# Mutating a nanobody against a CENP-V/GFA domain-containing protein

Target, a CENP-V/GFA domain-containing protein: MDSQPLVLHRGSCHCKAVRFEFDAPSDLKRTDCNCSICTMKGNRHTIVAKSRFRLLQGEDMLTLYTFNTHEAKHLFCKICGVQSFYHPRSNPDSFAVTVGCVDPATITSVTTEAFDGQNWEASIQTSVIGTWGHE

Starting nanobody, numbered sequentially along the chain: QVQLVETGGGLVQPGGSLRLSCAASGFTFSKKSIGWARQVPGKGLEWVSYIYIFGISAYQDSVKGRFTISRDNAKSTVYLQMNSLKPEDTAVYYCATHTYDEYTEELEYSWGQGTQVTVSS

A model of the two together, with the target as the first chain:
């Protein structure tokens, strides 16, 4: 009932060496994470289930960066440096697709949702505790 | 010429395990994603699992936690370890890889011949 029809989106890095496609609604939800690496990259991304994502070409043109627990896998085009998608820790069954790397012809709207990645545990507790305050 | 040869199918009881193998040749194996799809009787072809060269794997929801995809680049082989098998996993399993045709803007898949997996009491 809540789901929009899915449409085919296509995206790439800037030099087009890396190309991909995915199925998602034409109204995209953008997550603006404020964790240190997301802040440094300037990424604004939409979450796409791996089952709906297809890497078309340029897999061997990607440089991999991992750190700490090595769960998040950050991927950058080795030619132009753009990260058009990556594998986030927060959504292990998904890719995070950089919205600016998606062909805008298939996008009707982008709704921005902020997530406090530096205070993830506090953000979760606040939402739960808020509901318990009247019960 | 791309060649993909699946082995390891068979008859197994519910709750059992099988390991599928796919031997690949005719392309640079270490530079391509590769995966498994299955043809379930009475349904269409569906993707099961996929493995990228940078250590990321993807699974359809119905097999997560039960199936594990892996690859051995030295042997140009991809594996599918299937545990806790259920009757609904009965299918012909195909190994597949793809090439993107920039001119047609479509994926062109190369498939193996398939191996039958039957899960039955």
């Amino acid at each position: 009932m809540d789901s929009q029809p899915l449409v085919l989106h296509r995206g790439s890095c800037h030099c087009k060496a890396v190309r991909f496609e995915f199925d998602a609604p034409s109204d995209l939800k953008r997550t603006d994470c404020n964790c240190s690496i997301c802040t440094m990259k300037g990424n604004r991304h939409t979450i796409v289930a791996k089952s709906r994502f297809r890497l078309l070409q340029g897999e061997d043109m990607l440089t991999l960066y991992t750190f700490n627990t090595h769960e998040a896998k950050h991927l950058f085009c080795k030619i132009c440096g753009v990260q058009s998608f990556y594998h986030p820790r927060s959504n292990p069954d998904s890719f995070a697709v950089t919205v600016g790397c998606v062909d805008p012809a298939t996008i009707t709207s982008v709704t921005t949702e902020a997530f406090d990645g530096q205070n993830w545990e506090a953000s979760i507790q606040t939402s739960v505790i808020g509901t318990w305050g009247h019960e | 010429q791309v060649q993909l040869v699946e082995t390891g199918g068979g008859l197994v009881q519910p709750g059992g395990s099988l390991r599928l193998s796919c031997a690949a040749s005719g392309f640079t194996f270490s530079k391509k994603s590769i995966g498994w799809a299955r043809q379930v009787p009475g349904k269409g072809l569906e993707w099961v699992s996929y493995i990228y060269i940078f250590g990321i794997s993807a699974y359809q929801d119905s097999v997560k936690g039960r199936f594990t995809i892996s690859r051995d680049n030295a042997k140009s082989t991809v594996y599918l370890q299937m545990n806790s098998l259920k009757p609904e996993d009965t299918a012909v399993y195909y190994c597949a890889t793809h090439t993107y045709d920039e001119y047609t803007e479509e994926l062109e898949y190369s498939w193996g011949q398939g191996t039958q997996v039957t899960v039955s009491s």

All structures were predicted, and each effect on binding came from a computational score of the interface, not from an experiment.

## CDR2 and its neighboring loops

The first design, S57T+E105R, was superior to the starting nanobody by the score. In CDR2, threonine kept the hydrogen bond to target K50, which involved the backbone. In CDR3, arginine replaced a salt bridge and a backbone hydrogen bond to target R10 with a close approach of like charges, and binder L107 lost its packing against target R54. These contacts did not explain the gain. Both mutations were carried into the template, the best design so far and the parent of the next.

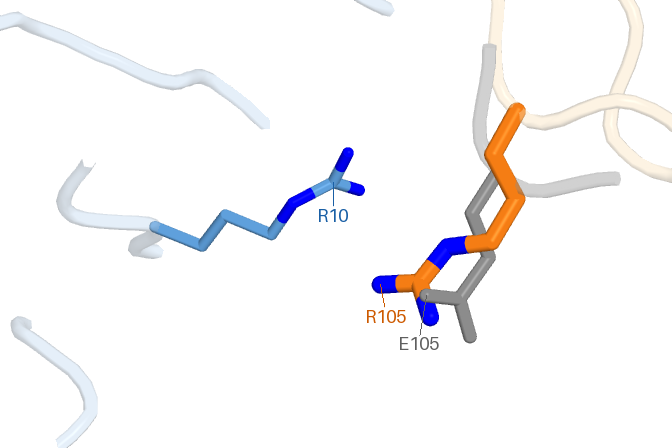
E105R beside target R10, with the old side chain in gray, the new one in orange and the target in blue. These views use one predicted model apiece and draw its polar contacts as dashes; a bond that most other predictions lack is treated as absent in the text.

K32D+Y52R was computed to be strongly unfavorable. K32 in CDR1 had only grazed target E59, whereas the ring of Y52 in CDR2 had rested against target L55, E59 and F95. The variant could not be placed reliably on the target. A charged arginine probably suited that partly hydrophobic patch poorly, although the charge reversal at position 32 may have contributed.

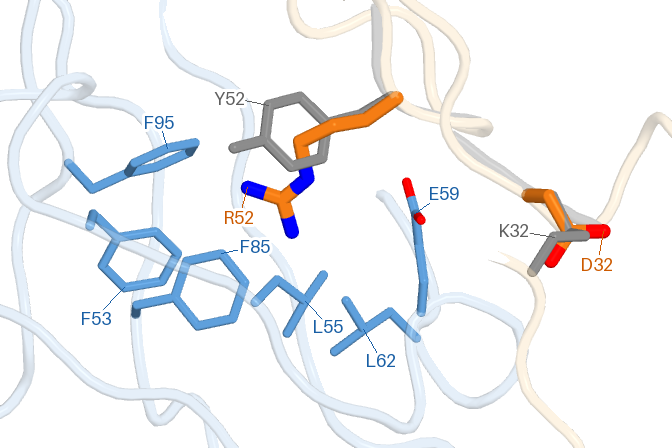
Y52R and K32D laid onto the template's pose, with target F53, L55, E59, L62, F85 and F95.

I56H, also in CDR2, was expected to reduce affinity sharply. Isoleucine had fitted against target K73, H87 and F95, and histidine yielded no dependable model of the complex. Because the mutation stood alone, the loss belonged to this position. An aliphatic side chain presumably matched the two rings and the lysine's hydrocarbon stem better than a polar imidazole did.

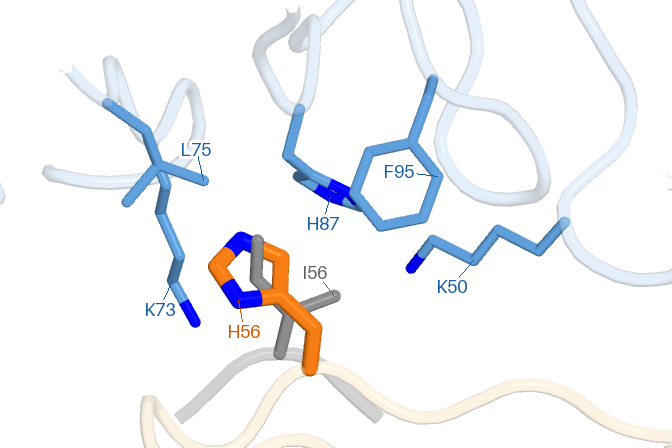
I56H among target K50, K73, L75, H87 and F95.

I56Y+R105H was far inferior to the template by the score, and its binding mode was uncertain. Histidine would have eased the charge repulsion near target R10, but tyrosine brought a large ring to the site lined by target K73, H87 and F95. Given the result for I56H, a poor fit at position 56 was the likelier cause.

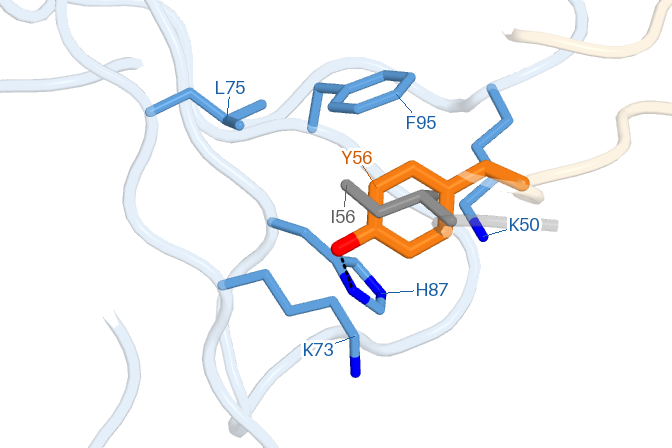
I56Y with target K50, K73, L75, H87 and F95.

## Contacts of CDR3, CDR1 and the end of CDR2

For Y100M+L107N, the computed effect was highly unfavorable. Both CDR3 residues had covered a target strand, Y100 lying on its L56 and Q57 and L107 on its L56. No convincing complex emerged for the variant. Trading a flat ring for a flexible chain, and leucine for a polar amide, plausibly weakened this shared hydrophobic cover.

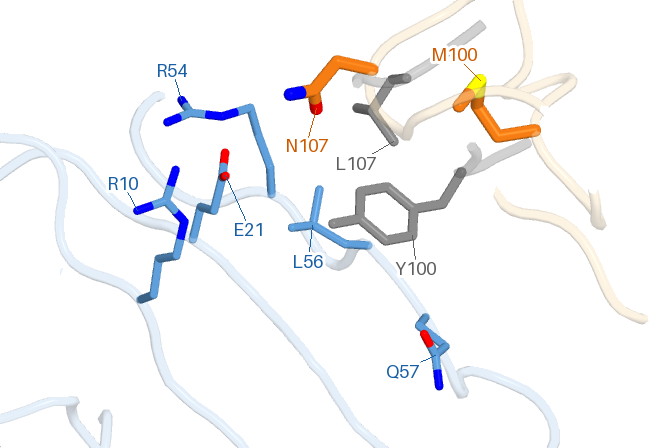
Y100M and L107N facing target R10, E21, R54, L56 and Q57.

K31H, in CDR1, left the predicted affinity about unchanged. Histidine leaned on target D60 as lysine had, suggesting that a full positive charge was not required there. Binder F54 gained contact with target T63 and a backbone hydrogen bond to target K73, but these brought no clear benefit, and the template kept K31.

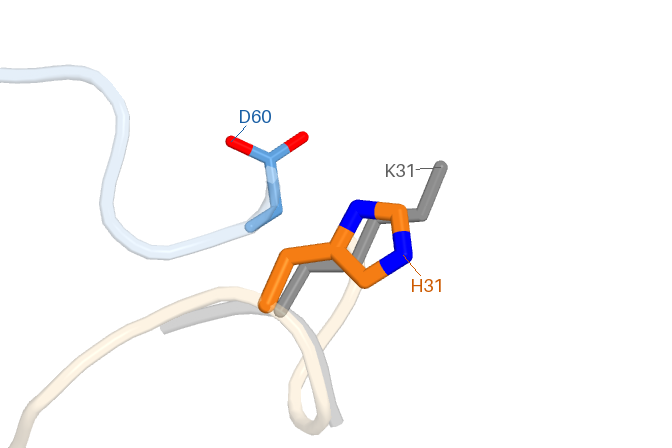
K31H next to target D60.

With R105I, affinity was expected to fall. The binder's arginine had lain close to target R10 despite their like charges, while the shorter, branched isoleucine scarcely reached it. Removing the repulsion was therefore not enough, and a long polar side chain may have suited this CDR3 position better.

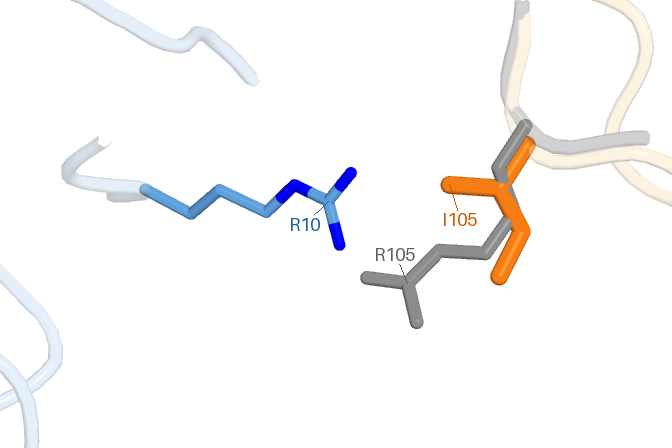
R105I opposite target R10.

A58Y+H98L was markedly inferior by the score. A58, at the end of CDR2, had touched target K50, and H98 in CDR3 had made only slight contact with target L55. The variant gave no trustworthy structure to inspect. In the starting model, H98 had hydrogen-bonded to the backbone of target L55, which a leucine side chain cannot do, but this design could not separate the two mutations.

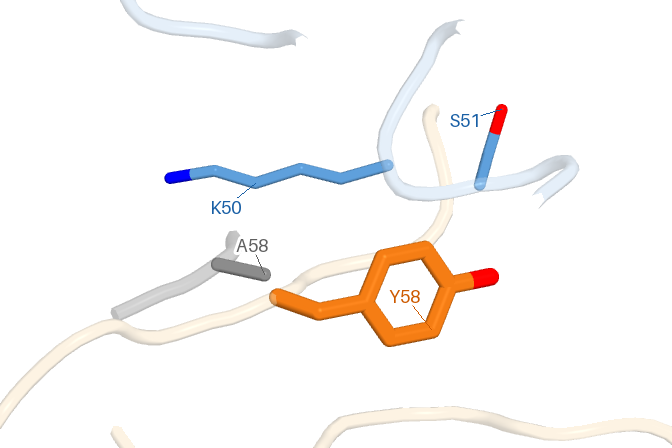
A58Y alongside target K50 and S51.

S33G, in CDR1, was expected to enhance affinity and joined the template. Glycine preserved the backbone hydrogen bond to target E59 while giving up the serine's additional bond to that residue. The contacts alone thus offered no explanation. Possibly the missing side chain let the loop settle more comfortably against the glutamate.

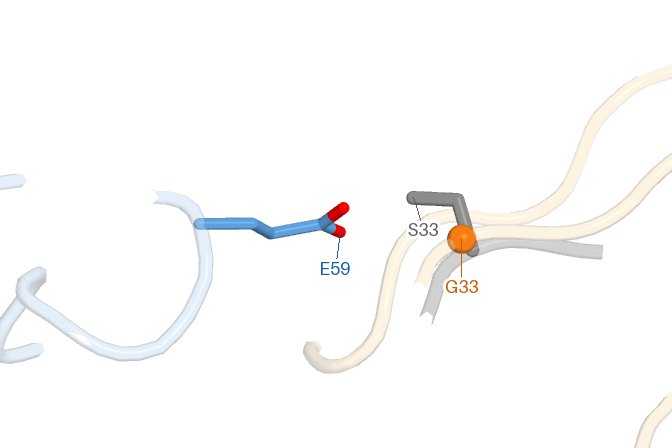
S33G beside target E59.

## CDR3 and the target's arginines

Y100W+L107F was computed to be very unfavorable. In the template, Y100 had lain against target R19, L56 and Q57, and L107 against target L56. Both replacements were hydrophobic but bulkier, and the model found no reliable way to seat the variant. Together with Y100M+L107N, this suggested that the strand required a particular shape as well as nonpolar cover.

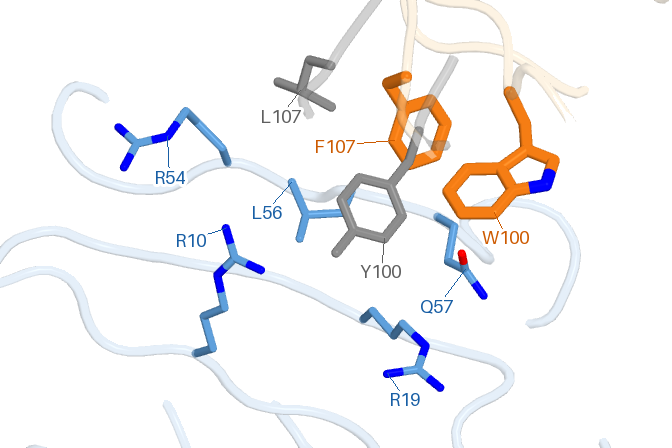
Y100W and L107F laid onto the template's pose, with target R10, R19, R54, L56 and Q57.

By the score, G33S+E102R was inferior to the template. Serine retained the backbone hydrogen bond to target E59 but undid the earlier glycine mutation. In CDR3, E102 had formed a salt bridge with target R19, and arginine turned that attraction into a meeting of positive charges. Either change could have contributed to the loss.

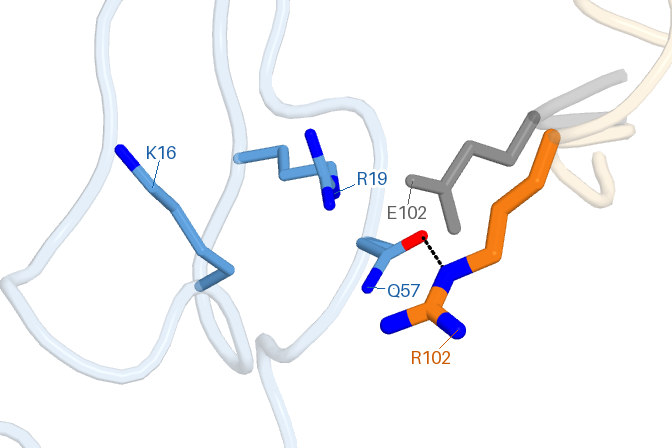
E102R near target K16, R19 and Q57.

The reversion R105E was computed to be roughly neutral, so R105 stayed. Glutamate restored the salt bridge with target R10, whereas arginine had packed against that residue, and both made a backbone hydrogen bond to it. The sign of the charge evidently mattered little here. This hinted that S57T had supplied the first design's gain, although it was never tested alone.

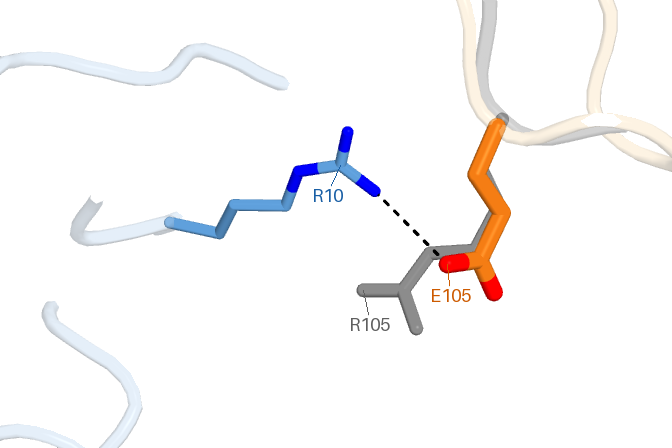
R105E facing target R10.

## CDR1 and CDR2 at the target's helices

K31H+A58Y was superior by the score and became the template. H31 kept its contact with target D60 and added a hydrogen bond. Y58 extended across target K50 and S51, where alanine had reached only K50, and binder L107 regained contact with target R54. Since K31H alone had been neutral on an earlier template, the broader tyrosine contact was the likelier source of the gain, though the two may have cooperated. The result also pointed toward H98L as the liability in A58Y+H98L.

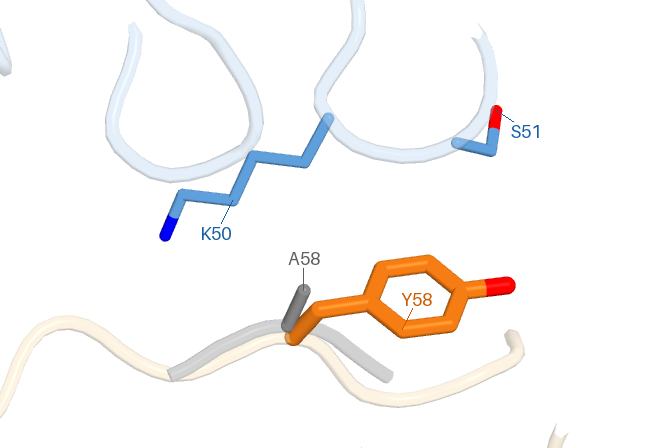
A58Y with the helical target residues K50 and S51.

G33E+I56Y was expected to reduce affinity greatly. G33 had made a backbone hydrogen bond to target E59, so glutamate would have placed bulk and negative charge beside another acid. Tyrosine again displaced the isoleucine nestled against target K73, H87 and F95. Both changes were plausible liabilities, but the predicted complex was too uncertain to distinguish them.

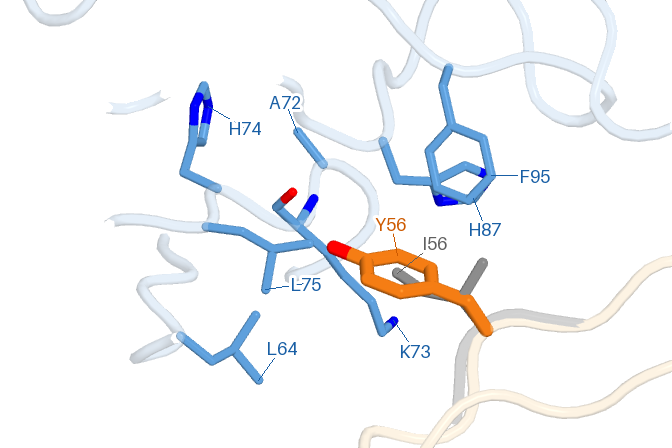
I56Y laid onto the template's pose, among target residues including K73, L75, H87 and F95.

Y58D+R105E proved far inferior by the score. Aspartate still touched target K50 but lost target S51, while E105 formed its salt bridge with target R10. Elsewhere, binder F54 shifted from target L64 to E59, and binder L107 left target R54. New contacts from binder I56 to target K50 and from binder E102 to target Q57 did not compensate. Because R105E alone had been neutral, the loss probably came from position 58, where an acid seemed a poor substitute for a ring even beside a lysine.

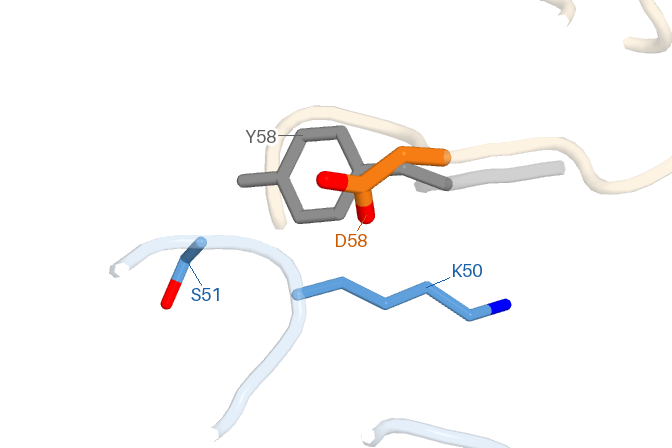
Y58D next to target K50 and S51.

The computed effect of Y52L+R105E was strongly unfavorable. Leucine kept contact with target E59 but no longer reached target L55 or F95, and binder L107 again lost target R54. E105 paired with target R10 as it had in the neutral single mutant. The likely cause was therefore position 52, where a smaller hydrophobic residue could not span the patch that tyrosine had covered.

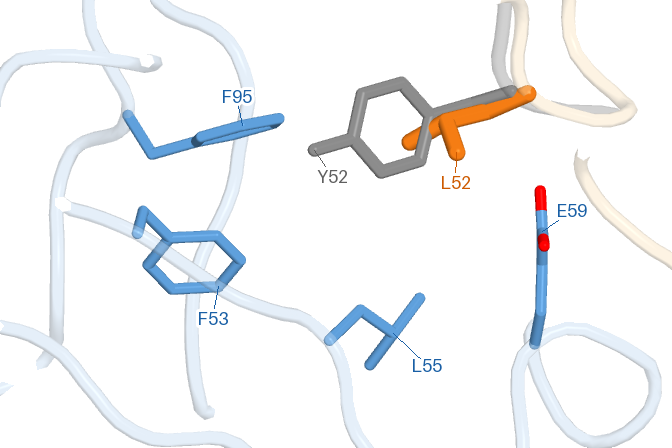
Y52L among target F53, L55, E59 and F95.

For Y58G+R105E, a large reduction in affinity was expected. Glycine barely brushed target K50 and lost target S51, while E105 made both its salt bridge and its backbone hydrogen bond to target R10. As with aspartate, removal of the ring at position 58 was the probable cause, perhaps compounded by a more flexible backbone.

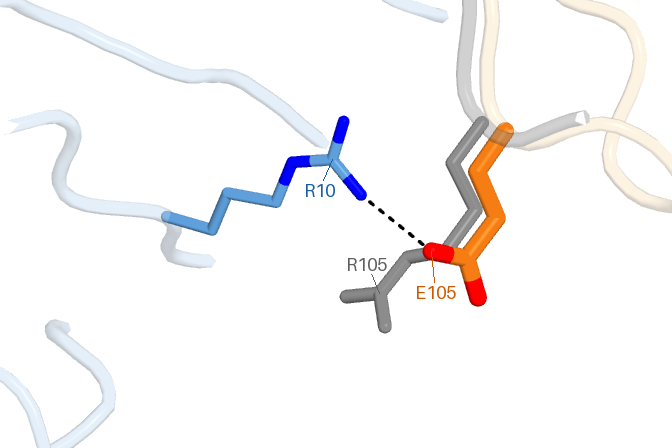
R105E alongside target R10.

## What the target wants from a binder

The best design carried K31H+S33G+S57T+A58Y+E105R. It was far superior to the starting nanobody by the score, and its interface was predicted with moderate confidence.

Final sequence: QVQLVETGGGLVQPGGSLRLSCAASGFTFSHKGIGWARQVPGKGLEWVSYIYIFGITYYQDSVKGRFTISRDNAKSTVYLQMNSLKPEDTAVYYCATHTYDEYTRELEYSWGQGTQVTVSS

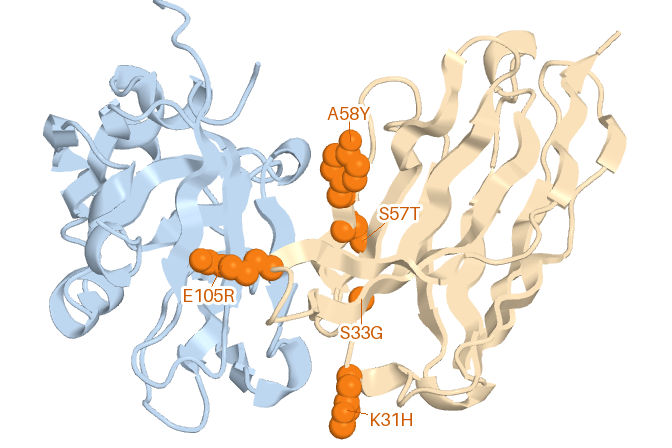
The whole final complex, with the target in pale blue, the binder in pale orange and the side chains that differ from the start as orange spheres.

The predictions favored an interface built around aromatic and aliphatic residues in CDR2. Binder Y52 spanned target L55, E59 and F95, I56 fitted against target K73, H87 and F95, and Y58 covered target K50 and S51. Binder F54 rested on target L62, L64 and L75, and framework K64 paired with target D93, though neither was mutated.

Around this core, the models preferred glycine at binder position 33, which joined I53 in backbone hydrogen bonds to target E59, while T57 made one to target K50. They accepted histidine or lysine at position 31 and a long side chain of either charge at 105. In CDR3 they favored keeping H98 by the backbone of target L55, and Y100 and L107 over target L56.

The predictions argued against rings at binder position 56, smaller or charged replacements for the tyrosines at 52 and 58, an acid at 33, arginine at 102, isoleucine at 105, and reshaping 100 and 107 together. Much of this advice rested on paired mutations, but overall it favored close packing of well-matched shapes over the addition of a salt bridge.